The target is PEP-utilising enzyme mobile domain-containing protein.

Target sequence: MSTKILQGLGVSAGVATGSIRQVKGAEDGARFKEGEILVTKITDPTMVIMMNKAAGIVCDIGGMTSHPSIISRELGIPCIVNAKEATIKLKDGQTVSINGTTGEIFLD

Starting minibinder sequence: PSRRLREALEEEGRVIEEVIEALKKAGTPEDIEDFNTLIAIANHARRNLPDNAEEVTKISIKILRRLLRRVRAKQ

Computed backbone of the complex, before any changes:
Amino acid sequence: MSTKILQGLGVSAGVATGSIRQVKGAEDGARFKEGEILVTKITDPTMVIMMNKAAGIVCDIGGMTSHPSIISRELGIPCIVNAKEATIKLKDGQTVSINGTTGEIFLD
Amino acid sequence: PSRRLREALEEEGRVIEEVIEALKKAGTPEDIEDFNTLIAIANHARRNLPDNAEEVTKISIKILRRLLRRVRAKQ
């Protein structure tokens, strides 16, 4: 059963399911795997390679014109910003589903 | 730079020229701001990930082509 655990602002449409990978900076790129859900406070330009590999992106902060929002829409990757506590509540290895249209995050 | 990086940068330049022409014809202020932001992101990423510059440039090309298609669809 899936449980909704967070709500943010959906900024790039689509649904994605994958394992959580917390990212703090560019150095995490070596361990980031294709199809993971990228979770961070906010993305920055050094994360673009990881973002291109991600099945979905979740940020604690951000709005419709923030870096994660602009890049995710152009890459066609589901993205939620302003989830507030995603970096605290979502742990590496957990499987989640995100809806980048509704802003909903479900723990599986 | 390597041959592959040089070729990717040349392709990016050609796509940038196409985006500029499309923006002149149909670009909104938001499209222009998006374009400038995407250029700044690519330049920042290449500066800070020099060993990955080719991959960054290929991602930049992909993103710019999507912007180009979106702007052209408004004509």

All structures and binding outcomes described here are computed by a model, and none has been measured.

The first variant carries N52->W, in a loop of the binder, and its predicted binding places it below the starting design. Binder N52 rests against target I49, whereas with tryptophan the model finds no reliable placement for the binder. A broad, rigid ring may be awkward in this loop, though there are no new contacts to confirm that. The starting sequence remains the working design.

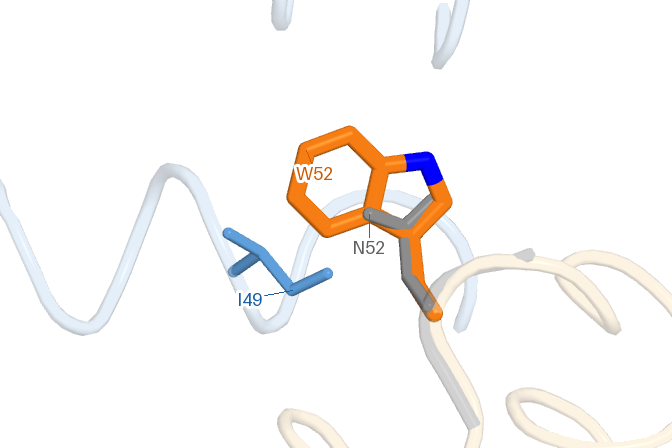
Binder mutation N52->W beside target I49, with the old side chain in gray, the new one in orange and the target in blue. Throughout, dashed lines are the polar contacts of just the one model drawn; some don't hold up in repeat predictions, and the text doesn't count them.

It would seem that I63->M, in binder helix 3, leaves predicted affinity much higher. Isoleucine lies against target E74 and L75, and methionine keeps both while reaching target I71. Binder L38 and R66 also settle against E74, although R66 loses its hydrogen bond to the L75 backbone. A flexible, unbranched hydrophobic chain probably follows this largely nonpolar surface better than a branched one. This variant becomes the working design.

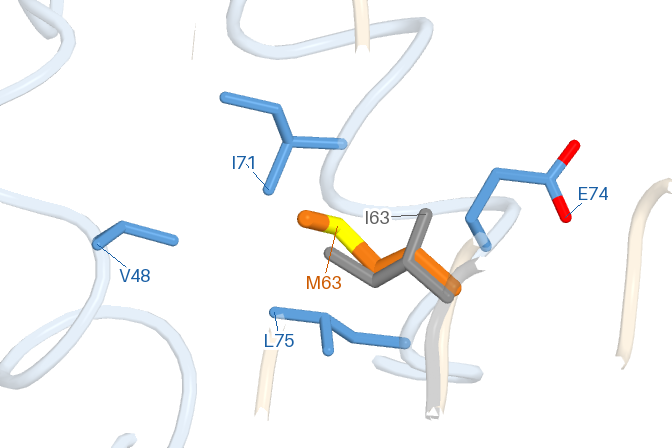
Binder mutation I63->M with target V48, I71, E74 and L75.

For M63->R, at the same position, the computed call is binding greatly weakened relative to the working design. Methionine's contacts with target I71, E74 and L75 give way to a complex too uncertain to interpret. Arginine is also long and flexible, but burying its charge beside isoleucine and leucine is likely to be costly. M63 stays.

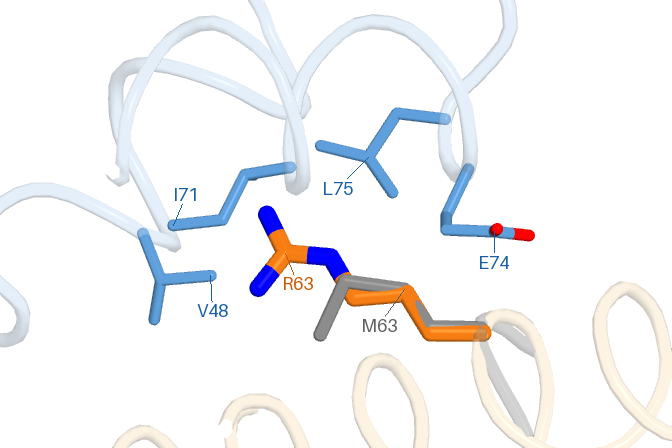
Binder mutation M63->R, overlaid on the working design's pose, with target V48, I71, E74 and L75.

Per the model, N52->R in the binder loop probably does not alter affinity. Arginine leans on target I49 just as asparagine does, and its charge finds no partner. The position appears to accept a longer side chain that is flexible and polar, without benefiting from it. The binder keeps N52.

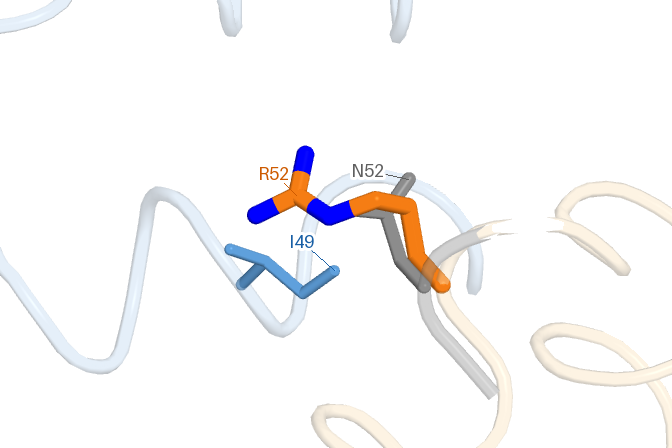
Binder mutation N52->R next to target I49.

The next change is E55->K in helix 3, and the binder's modelled hold on the target becomes far looser. Glutamate sits against target I49, while the lysine variant has no dependable bound arrangement. E55 makes no salt bridge to the target, so its contacts do not explain the size of the loss. Reversing the charge may upset the binder's own electrostatics. E55 is retained.

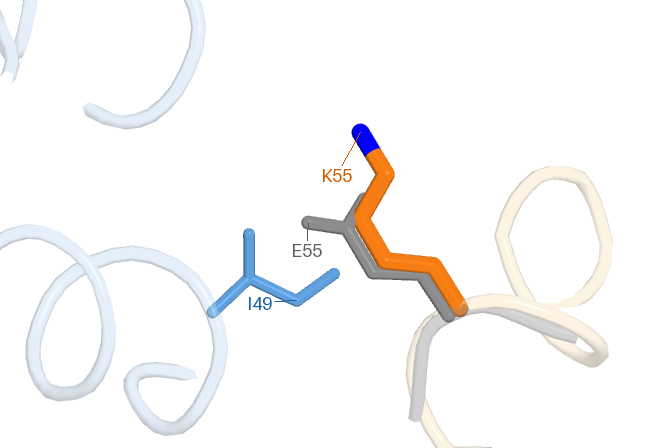
Binder mutation E55->K next to target I49.

Binding after M63->F, in binder helix 3, is predicted to be much weaker. Phenylalanine still meets target I71 and E74 but loses methionine's contact with target L75. Hydrophobicity alone seems insufficient here, since a flat, stiff ring presumably cannot bend to the surface as methionine can. The working design keeps M63.

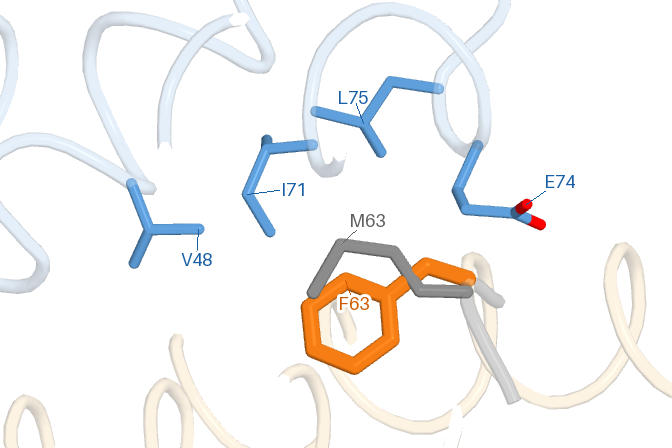
Binder mutation M63->F among target V48, I71, E74 and L75.

The prediction for I41->N, in binder helix 2, places it above the working design. Asparagine preserves isoleucine's contacts with target P45 and I71 and adds a hydrogen bond to target H67. Elsewhere, binder K62 comes away from target L75. A compact polar side chain may suit the histidine's surroundings better than a branched hydrophobic one, though this variant cannot show that the hydrogen bond itself is responsible. N41 is carried forward.

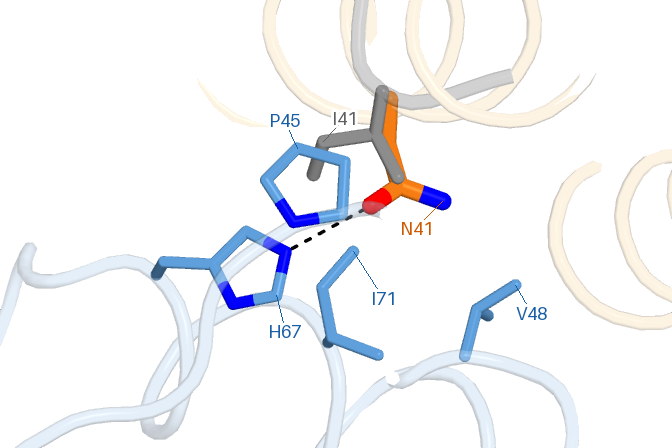
Binder mutation I41->N with target P45, V48, H67 and I71.

N48->K, further along binder helix 2, seems to leave computed affinity where it was. Both asparagine and lysine lie against target T46, and the added positive charge makes no new interaction. Either polar side chain can apparently supply this contact, and N48 stays in place.

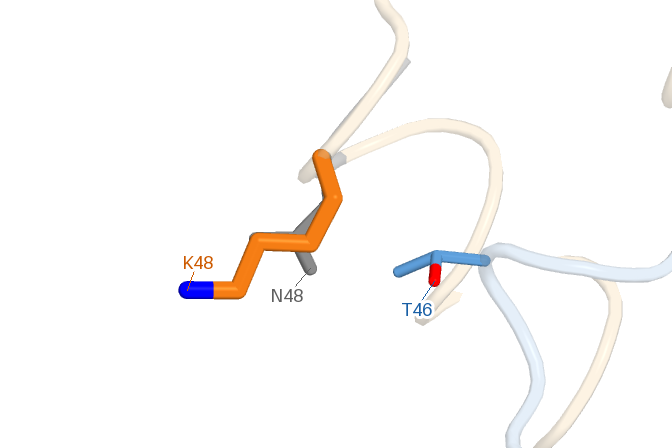
Binder mutation N48->K beside target T46.

With D34->T, in binder helix 2, predicted binding improves on the working design. Aspartate touches target I70 but puts its negative charge near that of target E74. Threonine keeps the I70 contact and fits against E74 as well. Relief of the repulsion between the carboxylates is the likely reason for the gain. T34 joins the working design.

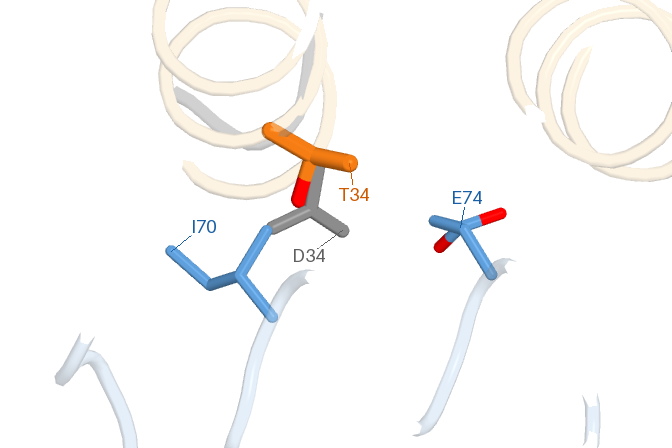
Binder mutation D34->T with target I70 and E74.

According to the model, E33->D in binder helix 2 probably makes no difference to affinity. Glutamate reaches target T65, while the shorter aspartate leaves it and only grazes target I70. Binder T34 also loses its contact with I70. These contacts appear to contribute little, since they can go at no clear cost. The mutation is not adopted.

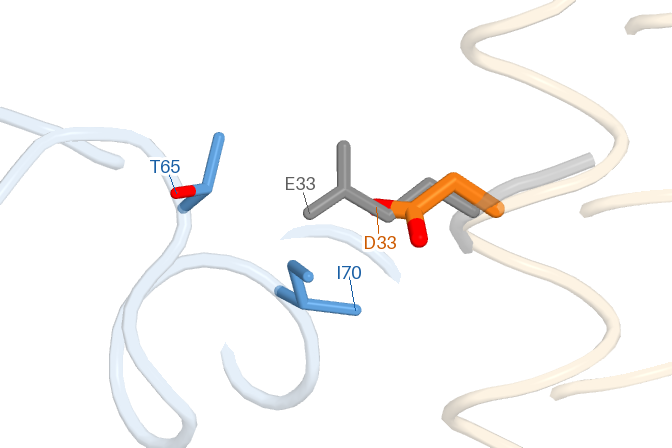
Binder mutation E33->D with target T65 and I70.

The reversion N41->I, in helix 2, is expected to loosen the binder's hold. Isoleucine contacts target P45, H67 and I71, but its side chain cannot make asparagine's hydrogen bond to H67. Binder K62 regains target L75, and binder E33 loses target T65. The apparent preference for a polar residue at position 41 thus persists with T34 present, and N41 is kept.

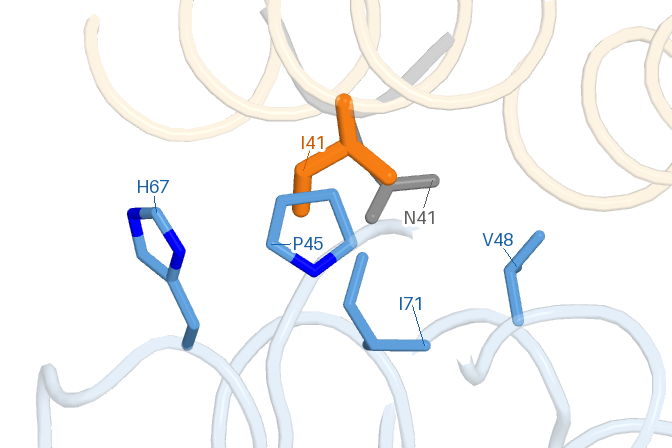
Binder mutation N41->I among target P45, V48, H67 and I71.

Modelled binding after I59->N, in binder helix 3, is far weaker. Isoleucine nestles against V48, I49 and N52 of the target, and with asparagine the binder can no longer be positioned with confidence. The side chains are similar in size, which suggests that the trouble lies in presenting a polar amide to the target's valine and isoleucine. I59 stays.

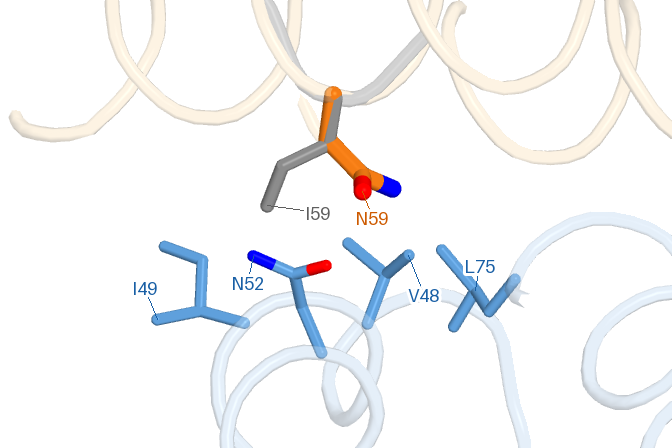
Binder mutation I59->N, overlaid on the working design's pose, with target V48, I49, N52 and L75.

N41->S, in binder helix 2, comes out level with the working design in predicted binding. Serine retains target P45 but gives up both the contact with target I71 and the hydrogen bond to target H67. That bond therefore looks dispensable. What asparagine and serine share, and isoleucine lacks, is a compact polar character, which is the more plausible preference here. The working design continues with N41.

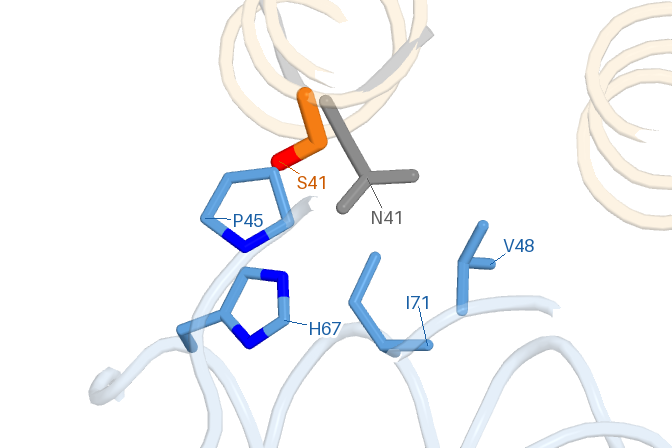
Binder mutation N41->S with target P45, V48, H67 and I71.

It appears that L67->F, in binder helix 3, leaves modelled affinity about where it was. Leucine only brushes target E74, whereas phenylalanine lies against it and forms a hydrogen bond to it through the binder backbone. The closer contact brings no evident benefit, for reasons the structure does not make clear. L67 is retained.

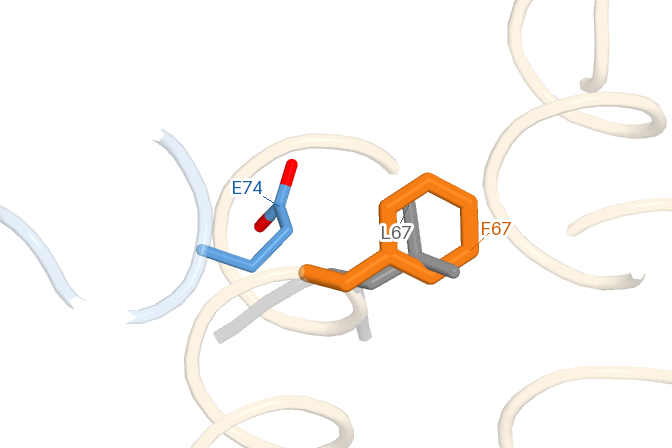
Binder mutation L67->F beside target E74.

For A45->W, in binder helix 2, the prediction is a large loss of binding. Alanine sits just within reach of target P45 and V48. Tryptophan presses on both and donates a hydrogen bond to the P45 backbone, and binder K62 picks up target L75. However, binder E33, T34 and N41 lose their respective contacts with target T65, I70 and P45. The large ring probably wedges helix 2 away from the surface, outweighing its local gains. A45 stays.

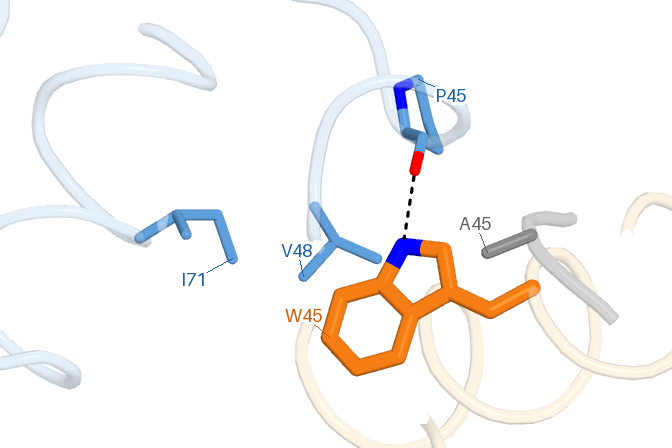
Binder mutation A45->W with target P45, V48 and I71.

The model suggests that R70->K, in binder helix 3, does not change affinity appreciably. Lysine preserves arginine's salt bridge to target E74 and also rests against that residue, while the backbone of binder L67 gains a hydrogen bond to it. Either positive side chain seems an adequate partner for the glutamate. The working design keeps R70.

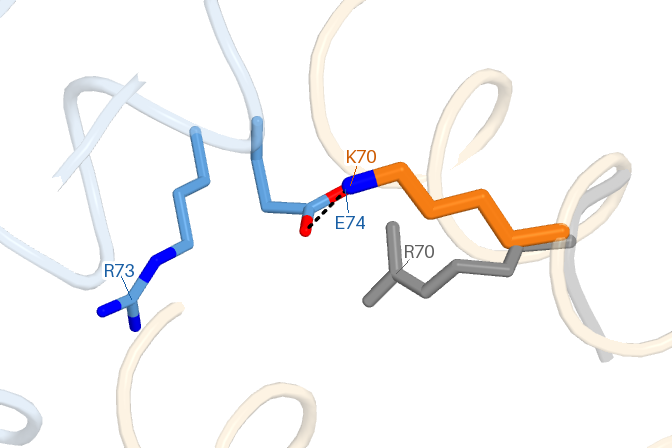
Binder mutation R70->K with target R73 and E74.

With T34->I in helix 2, the binder's predicted hold is neither tighter nor looser. Threonine contacts target I70 and E74, and isoleucine keeps only E74, while binder E33 parts from target T65. A nonpolar residue doing as well as threonine supports the idea that the absence of negative charge matters more here than the hydroxyl group. T34 remains.

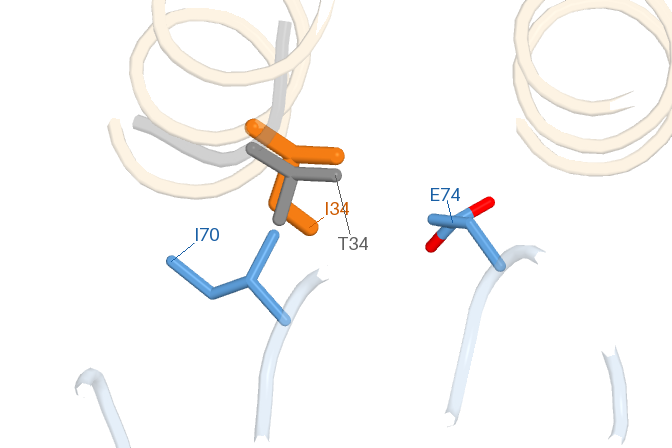
Binder mutation T34->I with target I70 and E74.

Binding after I59->S, in binder helix 3, is computed to be much weaker. Where isoleucine fits closely against target V48, I49 and N52, serine loses I49 and merely skims target V48, N52 and L75. Binder E33 and T34 also lose target T65 and I70, respectively. Together with the asparagine variant, this suggests that position 59 needs nonpolar bulk. I59 is kept.

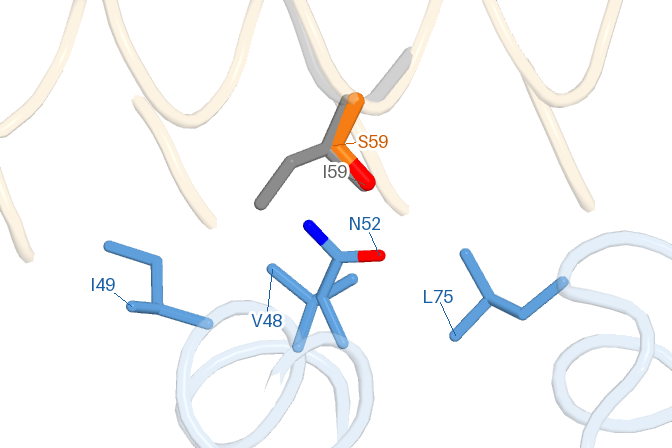
Binder mutation I59->S with target V48, I49, N52 and L75.

The best design of the series is D34->T/I41->N/I63->M. It is predicted to bind far better than the start, and its interface is modelled with confidence.

Final sequence: PSRRLREALEEEGRVIEEVIEALKKAGTPEDIETFNTLIANANHARRNLPDNAEEVTKISIKMLRRLLRRVRAKQ

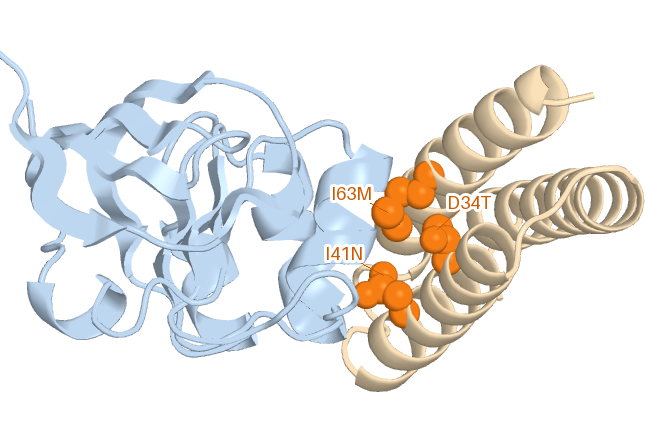
The whole final complex, with the target in pale blue, the binder in pale orange and the side chains of D34->T/I41->N/I63->M as orange spheres.

Against this target, the predictions favor a binder whose helix 3 brings well-fitted hydrophobic side chains to the surface formed by target V48, I49, I71 and L75. Binder position 59 does best with isoleucine, and the polar replacements tried there fare much worse. Position 63 prefers flexible methionine by a wide margin over branched isoleucine, aromatic phenylalanine or charged arginine. Glutamate at binder position 55 is strongly favored over lysine, although its contact with target I49 does not reveal why.

On binder helix 2, the predictions favor a compact polar residue, asparagine or serine, at position 41 near target H67, and alanine over bulky tryptophan at position 45 facing target P45 and V48. Around target E74, they favor an uncharged residue such as threonine or isoleucine at binder position 34, and accept either arginine or lysine as the salt-bridge partner at binder position 70. Binder positions 33, 48 and 67 tolerate the mutations tried without gaining from them, and binder position 52 accepts arginine but does worse with tryptophan. The main things to avoid, on these predictions, are polar or charged groups at binder positions 59 and 63, a negative charge at 34, lysine at 55, and large rings at 45, 52 and 63.